Substitutions in a minibinder against a SUKH-4 family immunity protein

Target, a SUKH-4 family immunity protein from Streptomyces: MTAPADFLRDVGIPARPNPWFDLVDGSPEQARTLGEAYDDLRERWTDLPEGAENWLLLDMVPYDDIALDGVTGVVHCLPGDESATYPLNKDLPSFAHFLRLLEEERPNYDFDSELGNIDPERAAARLTERMREIDPAALEVNHSRWHDILEYVAEPEAR

Starting binder, 63 residues: MRPFKDPKKREEFRERIIRKLRLRYRAGEDGEFFFPDRKPIEFFLLPYFTREEVEEIFEEARR

Predicted starting complex, target first:
Amino acid sequence: MTAPADFLRDVGIPARPNPWFDLVDGSPEQARTLGEAYDDLRERWTDLPEGAENWLLLDMVPYDDIALDGVTGVVHCLPGDESATYPLNKDLPSFAHFLRLLEEERPNYDFDSELGNIDPERAAARLTERMREIDPAALEVNHSRWHDILEYVAEPEAR
Amino acid sequence: MRPFKDPKKREEFRERIIRKLRLRYRAGEDGEFFFPDRKPIEFFLLPYFTREEVEEIFEEARR
Repeated sequence: MTAPADFLRDVGIPARPNPWFDLVDGSPEQARTLGEAYDDLRERWTDLPEGAENWLLLDMVPYDDIALDGVTGVVHCLPGDESATYPLNKDLPSFAHFLRLLEEERPNYDFDSELGNIDPERAAARLTERMREIDPAALEVNHSRWHDILEYVAEPEAR
Repeated sequence: MRPFKDPKKREEFRERIIRKLRLRYRAGEDGEFFFPDRKPIEFFLLPYFTREEVEEIFEEARR
């Protein structure tokens, strides 16, 4: 399997910082494997499948690690609270597409924008529909970070 | 929703968060970068920490 360096270049990751995931540290040329990033990887996440040490670390958001399995193409989430890991997206293009969708809807849920909150419940509904079209399995994981992100979009008052 | 059973694990999580936040402050061209939308990060930390603790985390990371 070719390293994900070509994926990042070709996928069209948003040019400006993404509030959900920080892919700057996931640059293909500077990316580390999980084994290189952690001396104690399997002590932190005890449920990792064989070969997870070779997964490529894509981002370093404060609350999760996001890693690409170069063999299967699956993008995994390793939760920062060390709960069970899970498949976040079926592949890197699907993951990047979700991020683009969130950016497209940003004026409808981003309370810090000059446009303000227009219709967050409908934005969350549209996002959910589009995400199911692109990678339905991603939303079938009940504890997926995508559900937390959609809750953030839908419920500005919860924050 | 995401409770820690062990206070030691909670403190380790806090320290990991601070280290990761520091990286976001250093991502800019002059070696200093602050991600302007901290609200999503706060939202995901509040099940584990009080608002005061989250503020302390961001302040510590900024140093």

The site combines nonpolar target residues, including Trp20, Pro62, Tyr63, Ile149 and Tyr152, with acidic ones such as Asp22, Asp81, Glu82 and Asp148. The binder meets it with an N-terminal loop and two helices. Helix 1 lies against target Pro62, Tyr63 and the Gly80 to Glu82 loop, while helix 2 covers target Trp20 and the helix bearing Tyr152. All structures and outcomes here are computed predictions, untested by experiment.

Each round modifies the parent sequence, meaning the best design so far, and is compared with it. Residues belong to the binder unless marked as the target's.

Round 1. Lys9Arg + Asp37Arg. Lys9 in helix 1 forms a salt bridge with target Glu82; Asp37 in helix 2 rests on target Pro19 and pairs with target Arg106. Predicted affinity is about the same, and the parent sequence stays. Arg9 keeps the salt bridge, while Arg37 only grazes target Asp110 and Asp112. The contacts of Asp37 therefore seem dispensable, unless Arg9 compensates for their loss.

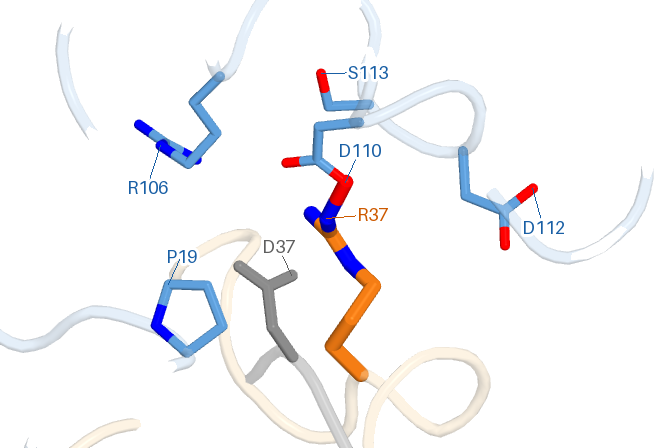
Asp37Arg, with the old side chain in gray, the new one in orange, and target residues including Pro19, Arg106, Asp110 and Asp112 in blue. Here and below, any dashes link polar atoms that lie close in one sampled model; the text follows the consensus of the predictions, so the two can differ.

Round 2. Phe13Ala + Arg24Val. In helix 1, Phe13 lies against target Tyr63 and Gly80, and Arg24 makes a salt bridge to target Asp22. Computed binding goes down, so neither is kept. The variant cannot be placed reliably on the target. Losing the aromatic packing, the charge pair or both could be responsible.

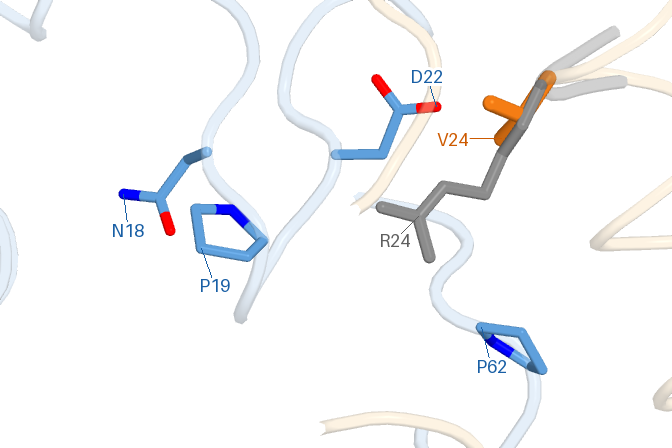
Arg24Val, overlaid on the parent's pose, near target Pro19, Asp22 and Pro62.

Round 3. Lys9Thr + Lys20Arg. Lys9 pairs with target Glu82, and Lys20, further along helix 1, leans on target Met60 and Pro62. Predicted affinity is higher, and both substitutions enter the parent sequence. Arg20 retains the packing and adds a salt bridge to target Asp65 and a hydrogen bond to the backbone of target Val61. Thr9 touches target Glu82, whose salt bridge passes to Lys5. Arginine's longer reach and broad hydrogen-bonding group plausibly explain the gain, though Thr9 may contribute.

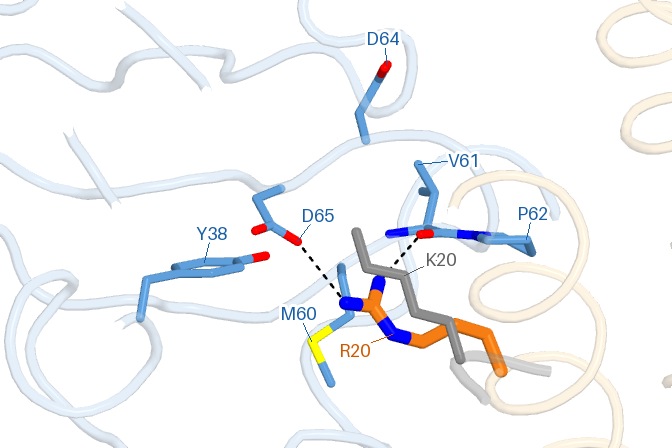
Lys20Arg with target Met60, Val61, Pro62 and Asp65.

Round 4. Lys5Asp + Ile41Ala. Lys5 in the N-terminal loop now pairs with target Glu82, and Ile41 in helix 2 contacts target Pro62. The combination is computed to be unfavorable and is dropped. No dependable bound structure emerges. Aspartate would bring a negative charge near target Glu82, and alanine would remove nonpolar contact, so either could hurt.

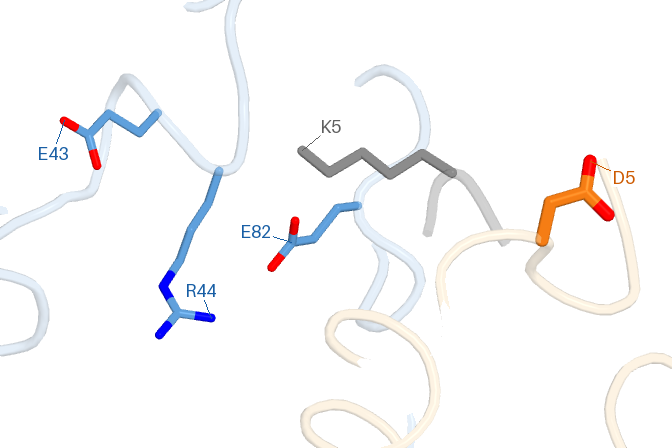
Lys5Asp, overlaid on the parent's pose, beside target Glu43, Arg44 and Glu82.

Round 5. Phe13Ala + Ile17Tyr. These residues sit a turn apart in helix 1, Phe13 on target Tyr63 and Gly80 and Ile17 on target Pro62. The modelled interaction gets weaker, and the parent sequence stands. The binder's placement is uncertain, but a ring at position 17 apparently does not make up for the one removed from position 13.

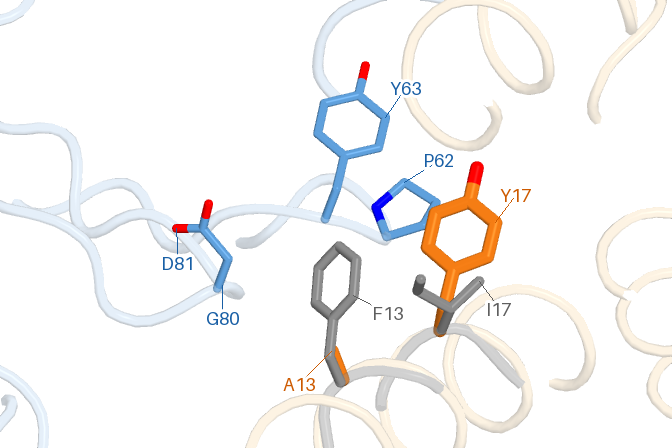
Phe13Ala + Ile17Tyr, overlaid on the parent's pose, with target Pro62, Tyr63, Gly80 and Asp81.

Round 6. Glu12Asn + Lys39Asn. Glu12 in helix 1 forms a salt bridge with target Arg44 but also sits near the like charge of target Glu82. Lys39 in helix 2 touches target Phe111. Computed binding goes up, and both are carried forward. Asn12 stays against target Arg44 and hydrogen-bonds to target Glu82, while Asn39 keeps the lysine's contact. Thr9 and Phe13 now reach target Asp81, and Lys5 loses its salt bridge. Exchanging repulsion for a hydrogen bond is the likeliest benefit, although the two substitutions are not tested separately.

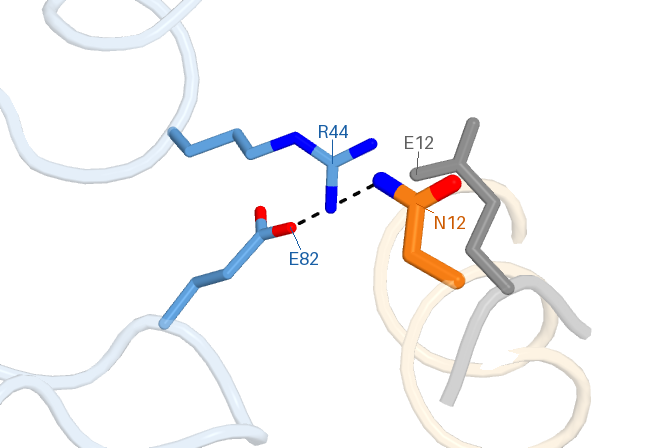
Glu12Asn with target Arg44 and Glu82.

Round 7. Arg2Asn + Ile17Phe. Arg2 in the N-terminal loop lies near the positive charge of target Arg145, and Ile17 contacts target Pro62 and Tyr63. Predicted affinity is much lower; the pair is discarded. There is no trustworthy pose to inspect. Together with round 5, this suggests that position 17 has little room for a ring, though the loss of Arg2 may also matter.

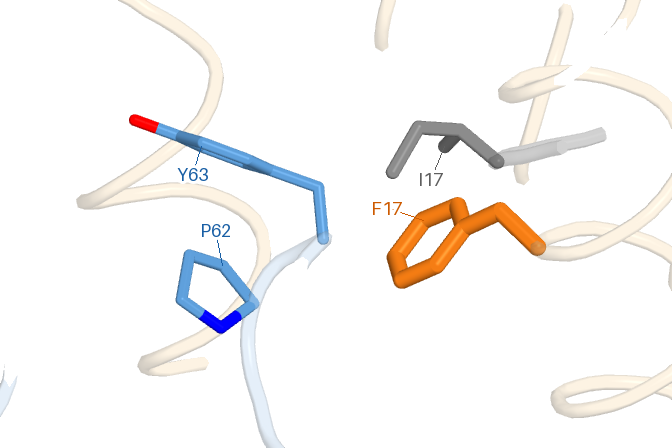
Ile17Phe beside target Pro62 and Tyr63.

Round 8. Pro40Phe + Phe44Ile. In helix 2, Pro40 touches target Pro19, Trp20 and Tyr152, and Phe44 touches target Trp20, Tyr63, Asp148 and Ile149. The modelled interaction gets stronger, making this the parent sequence. The binder shifts, with Phe40 settling among target Trp20, Tyr63, Ile149 and Tyr152, and Ile44 against target Tyr63, Arg145 and Asp148. Leu21 also reaches target Pro62. The substitutions probably cooperate: the ring now enters the aromatic patch from a turn earlier, and the smaller isoleucine leaves it space.

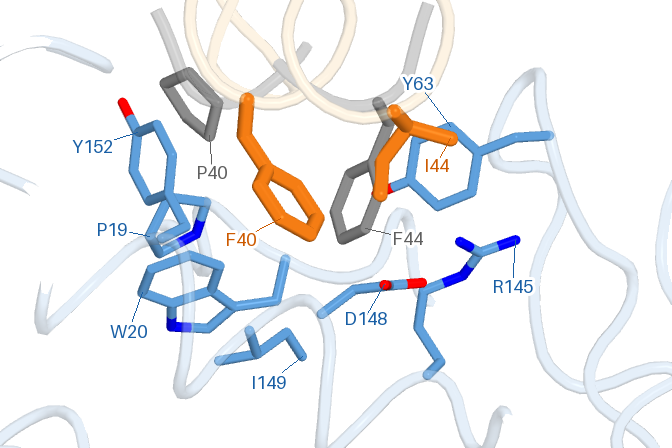
Pro40Phe + Phe44Ile among target Trp20, Tyr63, Arg145, Asp148, Ile149 and Tyr152.

Round 9. Phe13Tyr + Phe40Tyr. Each ring gains a hydroxyl, Phe13 where it meets target Tyr63, Gly80 and Asp81, and Phe40 within the target's aromatic patch. Computed binding goes down, and both phenylalanines stay. Neither tyrosine keeps contact with target Tyr63, the binder moves, and Arg20 loses its bond to the backbone of target Val61. One or both sites may be too snug or too nonpolar for a hydroxyl.

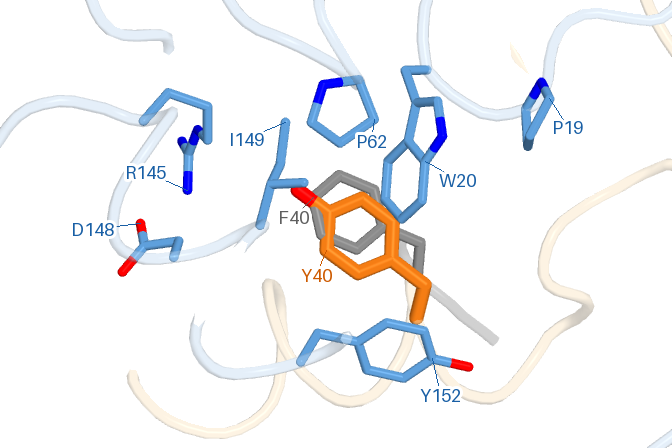
Phe40Tyr with target Trp20, Pro62, Ile149 and Tyr152.

Round 10. Arg20Lys + Phe40Pro. Both positions revert to their starting residues. Arg20 currently pairs with target Asp65 and hydrogen-bonds to target Tyr38 and the backbone of target Val61 and Asp64; Phe40 fills the aromatic patch. The reversion is computed to be strongly unfavorable and is not kept. In a shifted pose, Lys20 forms salt bridges with target Asp59 and Asp65 but lacks those hydrogen bonds, and Pro40 misses target Tyr63 and Ile149. The result supports a role for arginine's hydrogen bonding, the ring's bulk, or both.

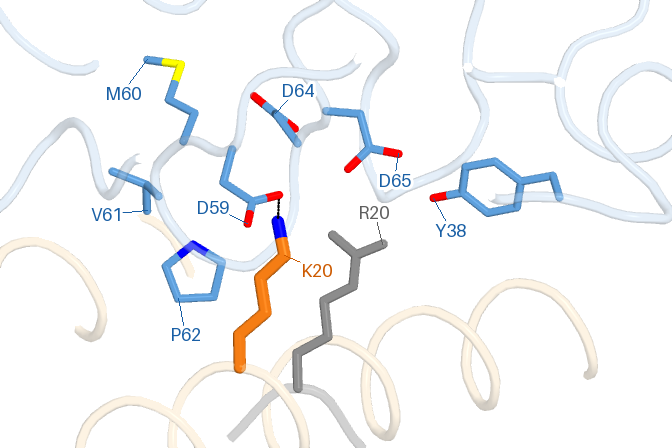
Arg20Lys with target Tyr38, Asp59, Val61, Asp64 and Asp65.

Round 11. Arg20Asp + Phe43His. Arg20 holds the polar network around target Asp65, and Phe43 in helix 2 lies across target Asp148, Glu151 and Tyr152. The modelled interaction gets much weaker, leaving the parent sequence in place. Asp20 gives up that network and sits near the negative charge of target Asp22. His43 retains only target Tyr152, and Phe40 parts from target Tyr63. Charge reversal and reduced packing probably both cost something.

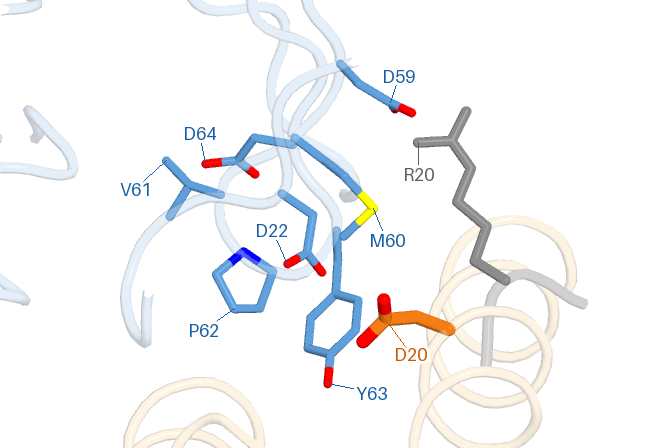
Arg20Asp near target Asp22, Asp59, Val61 and Pro62.

Round 12. Phe4Leu + Lys5Glu. In the N-terminal loop, Phe4 rests on target Asp81, while Lys5 only brushes target Glu43 and Arg44. Computed binding goes down sharply, and neither is retained. Leu4 still touches target Asp81, Glu5 has no stable partner, and Thr9 loses its packing against target Glu82. These small differences do not explain so large a drop. As in round 4, an acid at position 5 may be repelled by this acidic part of the target.

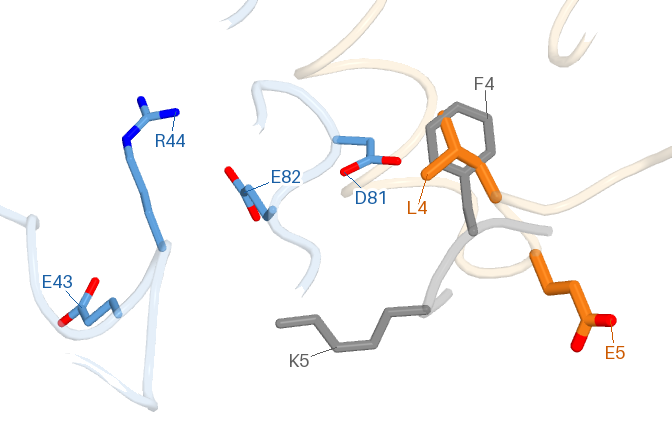
Phe4Leu + Lys5Glu with target Glu43, Arg44, Asp81 and Glu82.

Round 13. Phe13Lys + Ile44Leu. Both original residues contact target Tyr63, with Phe13 also on target Gly80 and Asp81, and Ile44 on target Arg145 and Asp148. Predicted affinity is far lower, so the variant is set aside. Its bound arrangement is unresolved. A flexible, charged lysine is probably a poor replacement for a flat ring, though leucine's different branching could add to the loss.

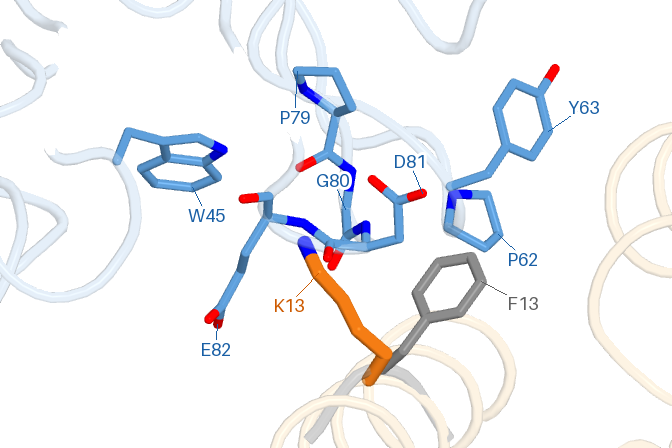
Phe13Lys, overlaid on the parent's pose, near target Tyr63, Gly80 and Asp81.

Round 14. Pro36Leu + Pro47Gln. Both prolines are in helix 2. Pro36 skims target Pro19, Asp22, Val61 and Pro62, and Pro47 makes no consistent contact. The pair is computed to be favorable and joins the parent sequence. Leu36 packs against target Phe21, Asp22 and Val61, and Gln47 hydrogen-bonds to target Asp148. Beyond adding contacts, the substitutions may steady the helix, since proline lacks the backbone NH used in helical hydrogen bonds.

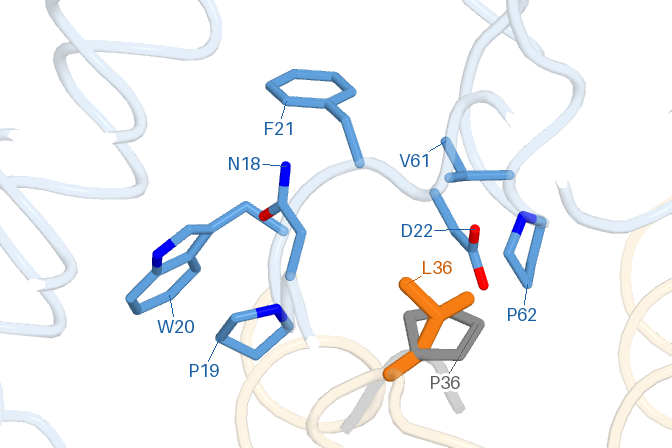
Pro36Leu with target Pro19, Phe21, Asp22 and Val61.

Round 15. Arg16Val + Leu46Lys. Arg16 in helix 1 pairs with target Asp65, touches target Gly80, and hydrogen-bonds to target Tyr38 and the backbone of target Pro62 and Asp64. Leu46 in helix 2 has no regular partner on the target. Computed binding hardly changes, and the parent sequence is retained. Val16 just reaches target Pro62, Lys46 remains unengaged, and Arg24 gains a bond to the backbone of target Met60. Arg20 shares several of Arg16's partners, which may explain why such a well-connected residue proves replaceable.

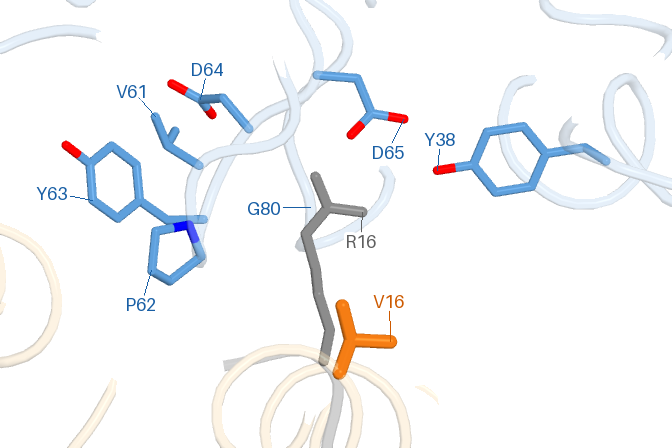
Arg16Val with target Tyr38, Pro62, Asp64, Asp65 and Gly80.

Round 16. Phe13Glu + Phe40Tyr. Phe13 contacts target Tyr63, Gly80 and Asp81; Phe40 contacts target Trp20, Tyr63, Asp148, Ile149 and Tyr152. Predicted affinity is lower, and neither is adopted. Glu13 keeps only target Gly80. Tyr40 gains a backbone hydrogen bond with target Tyr152 but leaves target Tyr63 and Asp148. As in round 9, both positions lose target Tyr63, suggesting that covering this ring matters.

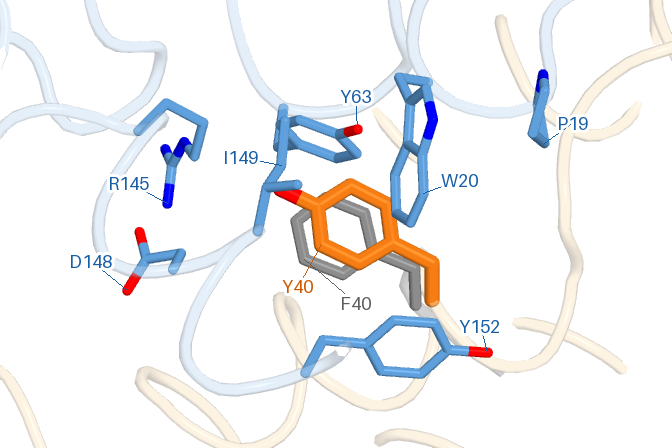
Phe40Tyr among target Trp20, Tyr63, Asp148, Ile149 and Tyr152.

Round 17. Ile41Arg + Ile44Tyr. Both isoleucines lie on target Tyr63, and Ile44 also meets target Arg145 and Asp148. The modelled interaction gets far weaker, so the isoleucines remain. Arg41 forms a salt bridge with target Asp22, and Tyr44 hydrogen-bonds to target Asp64 and Arg145. However, the binder shifts and Arg20 loses its bonds to target Tyr38 and Asp64. The larger side chains seem to make their polar contacts at the expense of the overall fit.

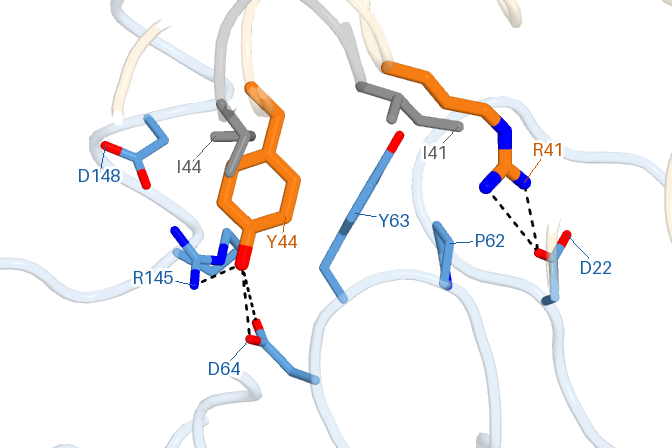
Ile41Arg + Ile44Tyr with target Asp22, Tyr63, Asp64 and Arg145.

Round 18. Ile17Ser + Asp37Glu. Ile17 touches target Pro62, while Asp37 has packing and hydrogen bonds with target Pro19 and Tyr152. Computed binding goes up, and the variant becomes the parent sequence. Ser17 scarcely reaches target Pro62, and Glu37 keeps only the packing against target Pro19, so their own contacts do not explain the gain. A smaller residue at 17 may let its neighbors settle: Arg16 gains contact with target Pro62 and a bond to the backbone of target Val61, although Arg20 loses its bond to target Asp64.

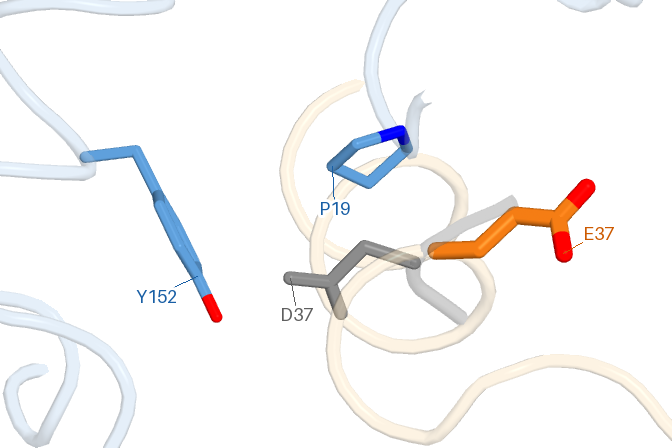
Asp37Glu beside target Pro19 and Tyr152.

Round 19. Glu29Gly + Phe35Gly. Glu29, in the loop between the helices, has no lasting target contact, and Phe35 in helix 2 rests on target Asp112. Predicted affinity is essentially unchanged, and the parent sequence stays. Gly29 remains unengaged, Gly35 only grazes target Asp112, and Asn39 loses contact with target Tyr152. Both original side chains appear to contribute little.

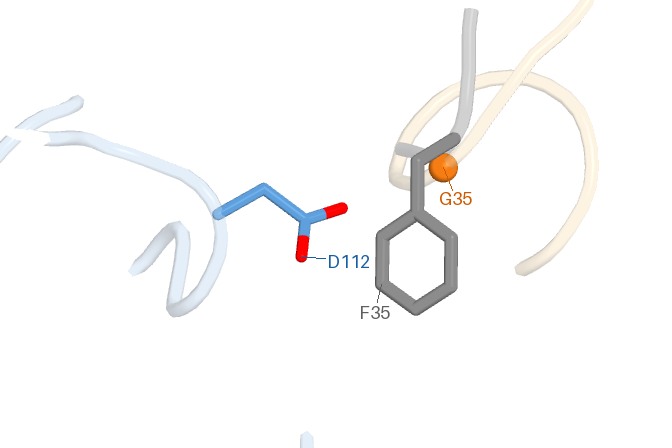
Phe35Gly beside target Asp112.

The best design is the one from round 18, with much higher predicted affinity than the start and a confidently modelled interface. It carries Lys9Thr + Glu12Asn + Ile17Ser + Lys20Arg + Pro36Leu + Asp37Glu + Lys39Asn + Pro40Phe + Phe44Ile + Pro47Gln.

Final binder: MRPFKDPKTRENFRERSIRRLRLRYRAGEDGEFFFLERNFIEFILLQYFTREEVEEIFEEARR

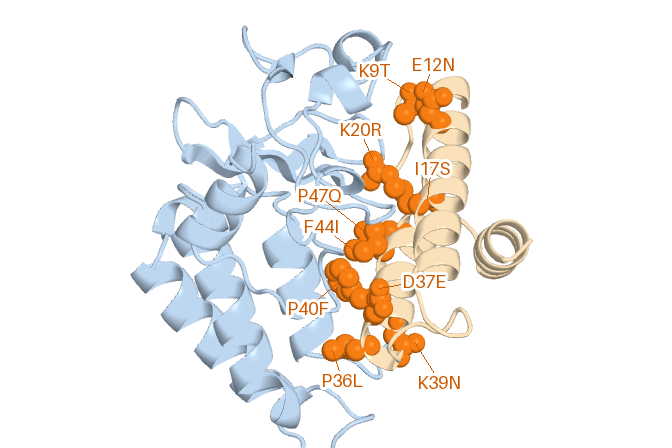
The final complex, with the target in pale blue, the binder in pale orange, and side chains that differ from the start as orange spheres.

Because substitutions come in pairs, preferences at single positions are inferences. The predictions favor nonpolar cover over target Trp20, Tyr63, Ile149 and Tyr152, supplied by phenylalanine at 13, 40 and 43 and isoleucine at 41 and 44. Leucine at 36 extends this surface, ending up against target residues that include Pro19, Trp20, Tyr109 and Tyr152. Among polar contacts, they favor arginine at 20, which reaches both target Asp65 and the nearby backbone, and neutral polar residues at 9 and 12 beside target Glu82. A small side chain suits position 17, while 16, 29, 35, 37 and 46 appear tolerant.

The predictions argue against acids at 5, 12 and 20, rings at 17, large polar side chains at 41 and 44, and replacing Phe13 or Phe40, even with tyrosine.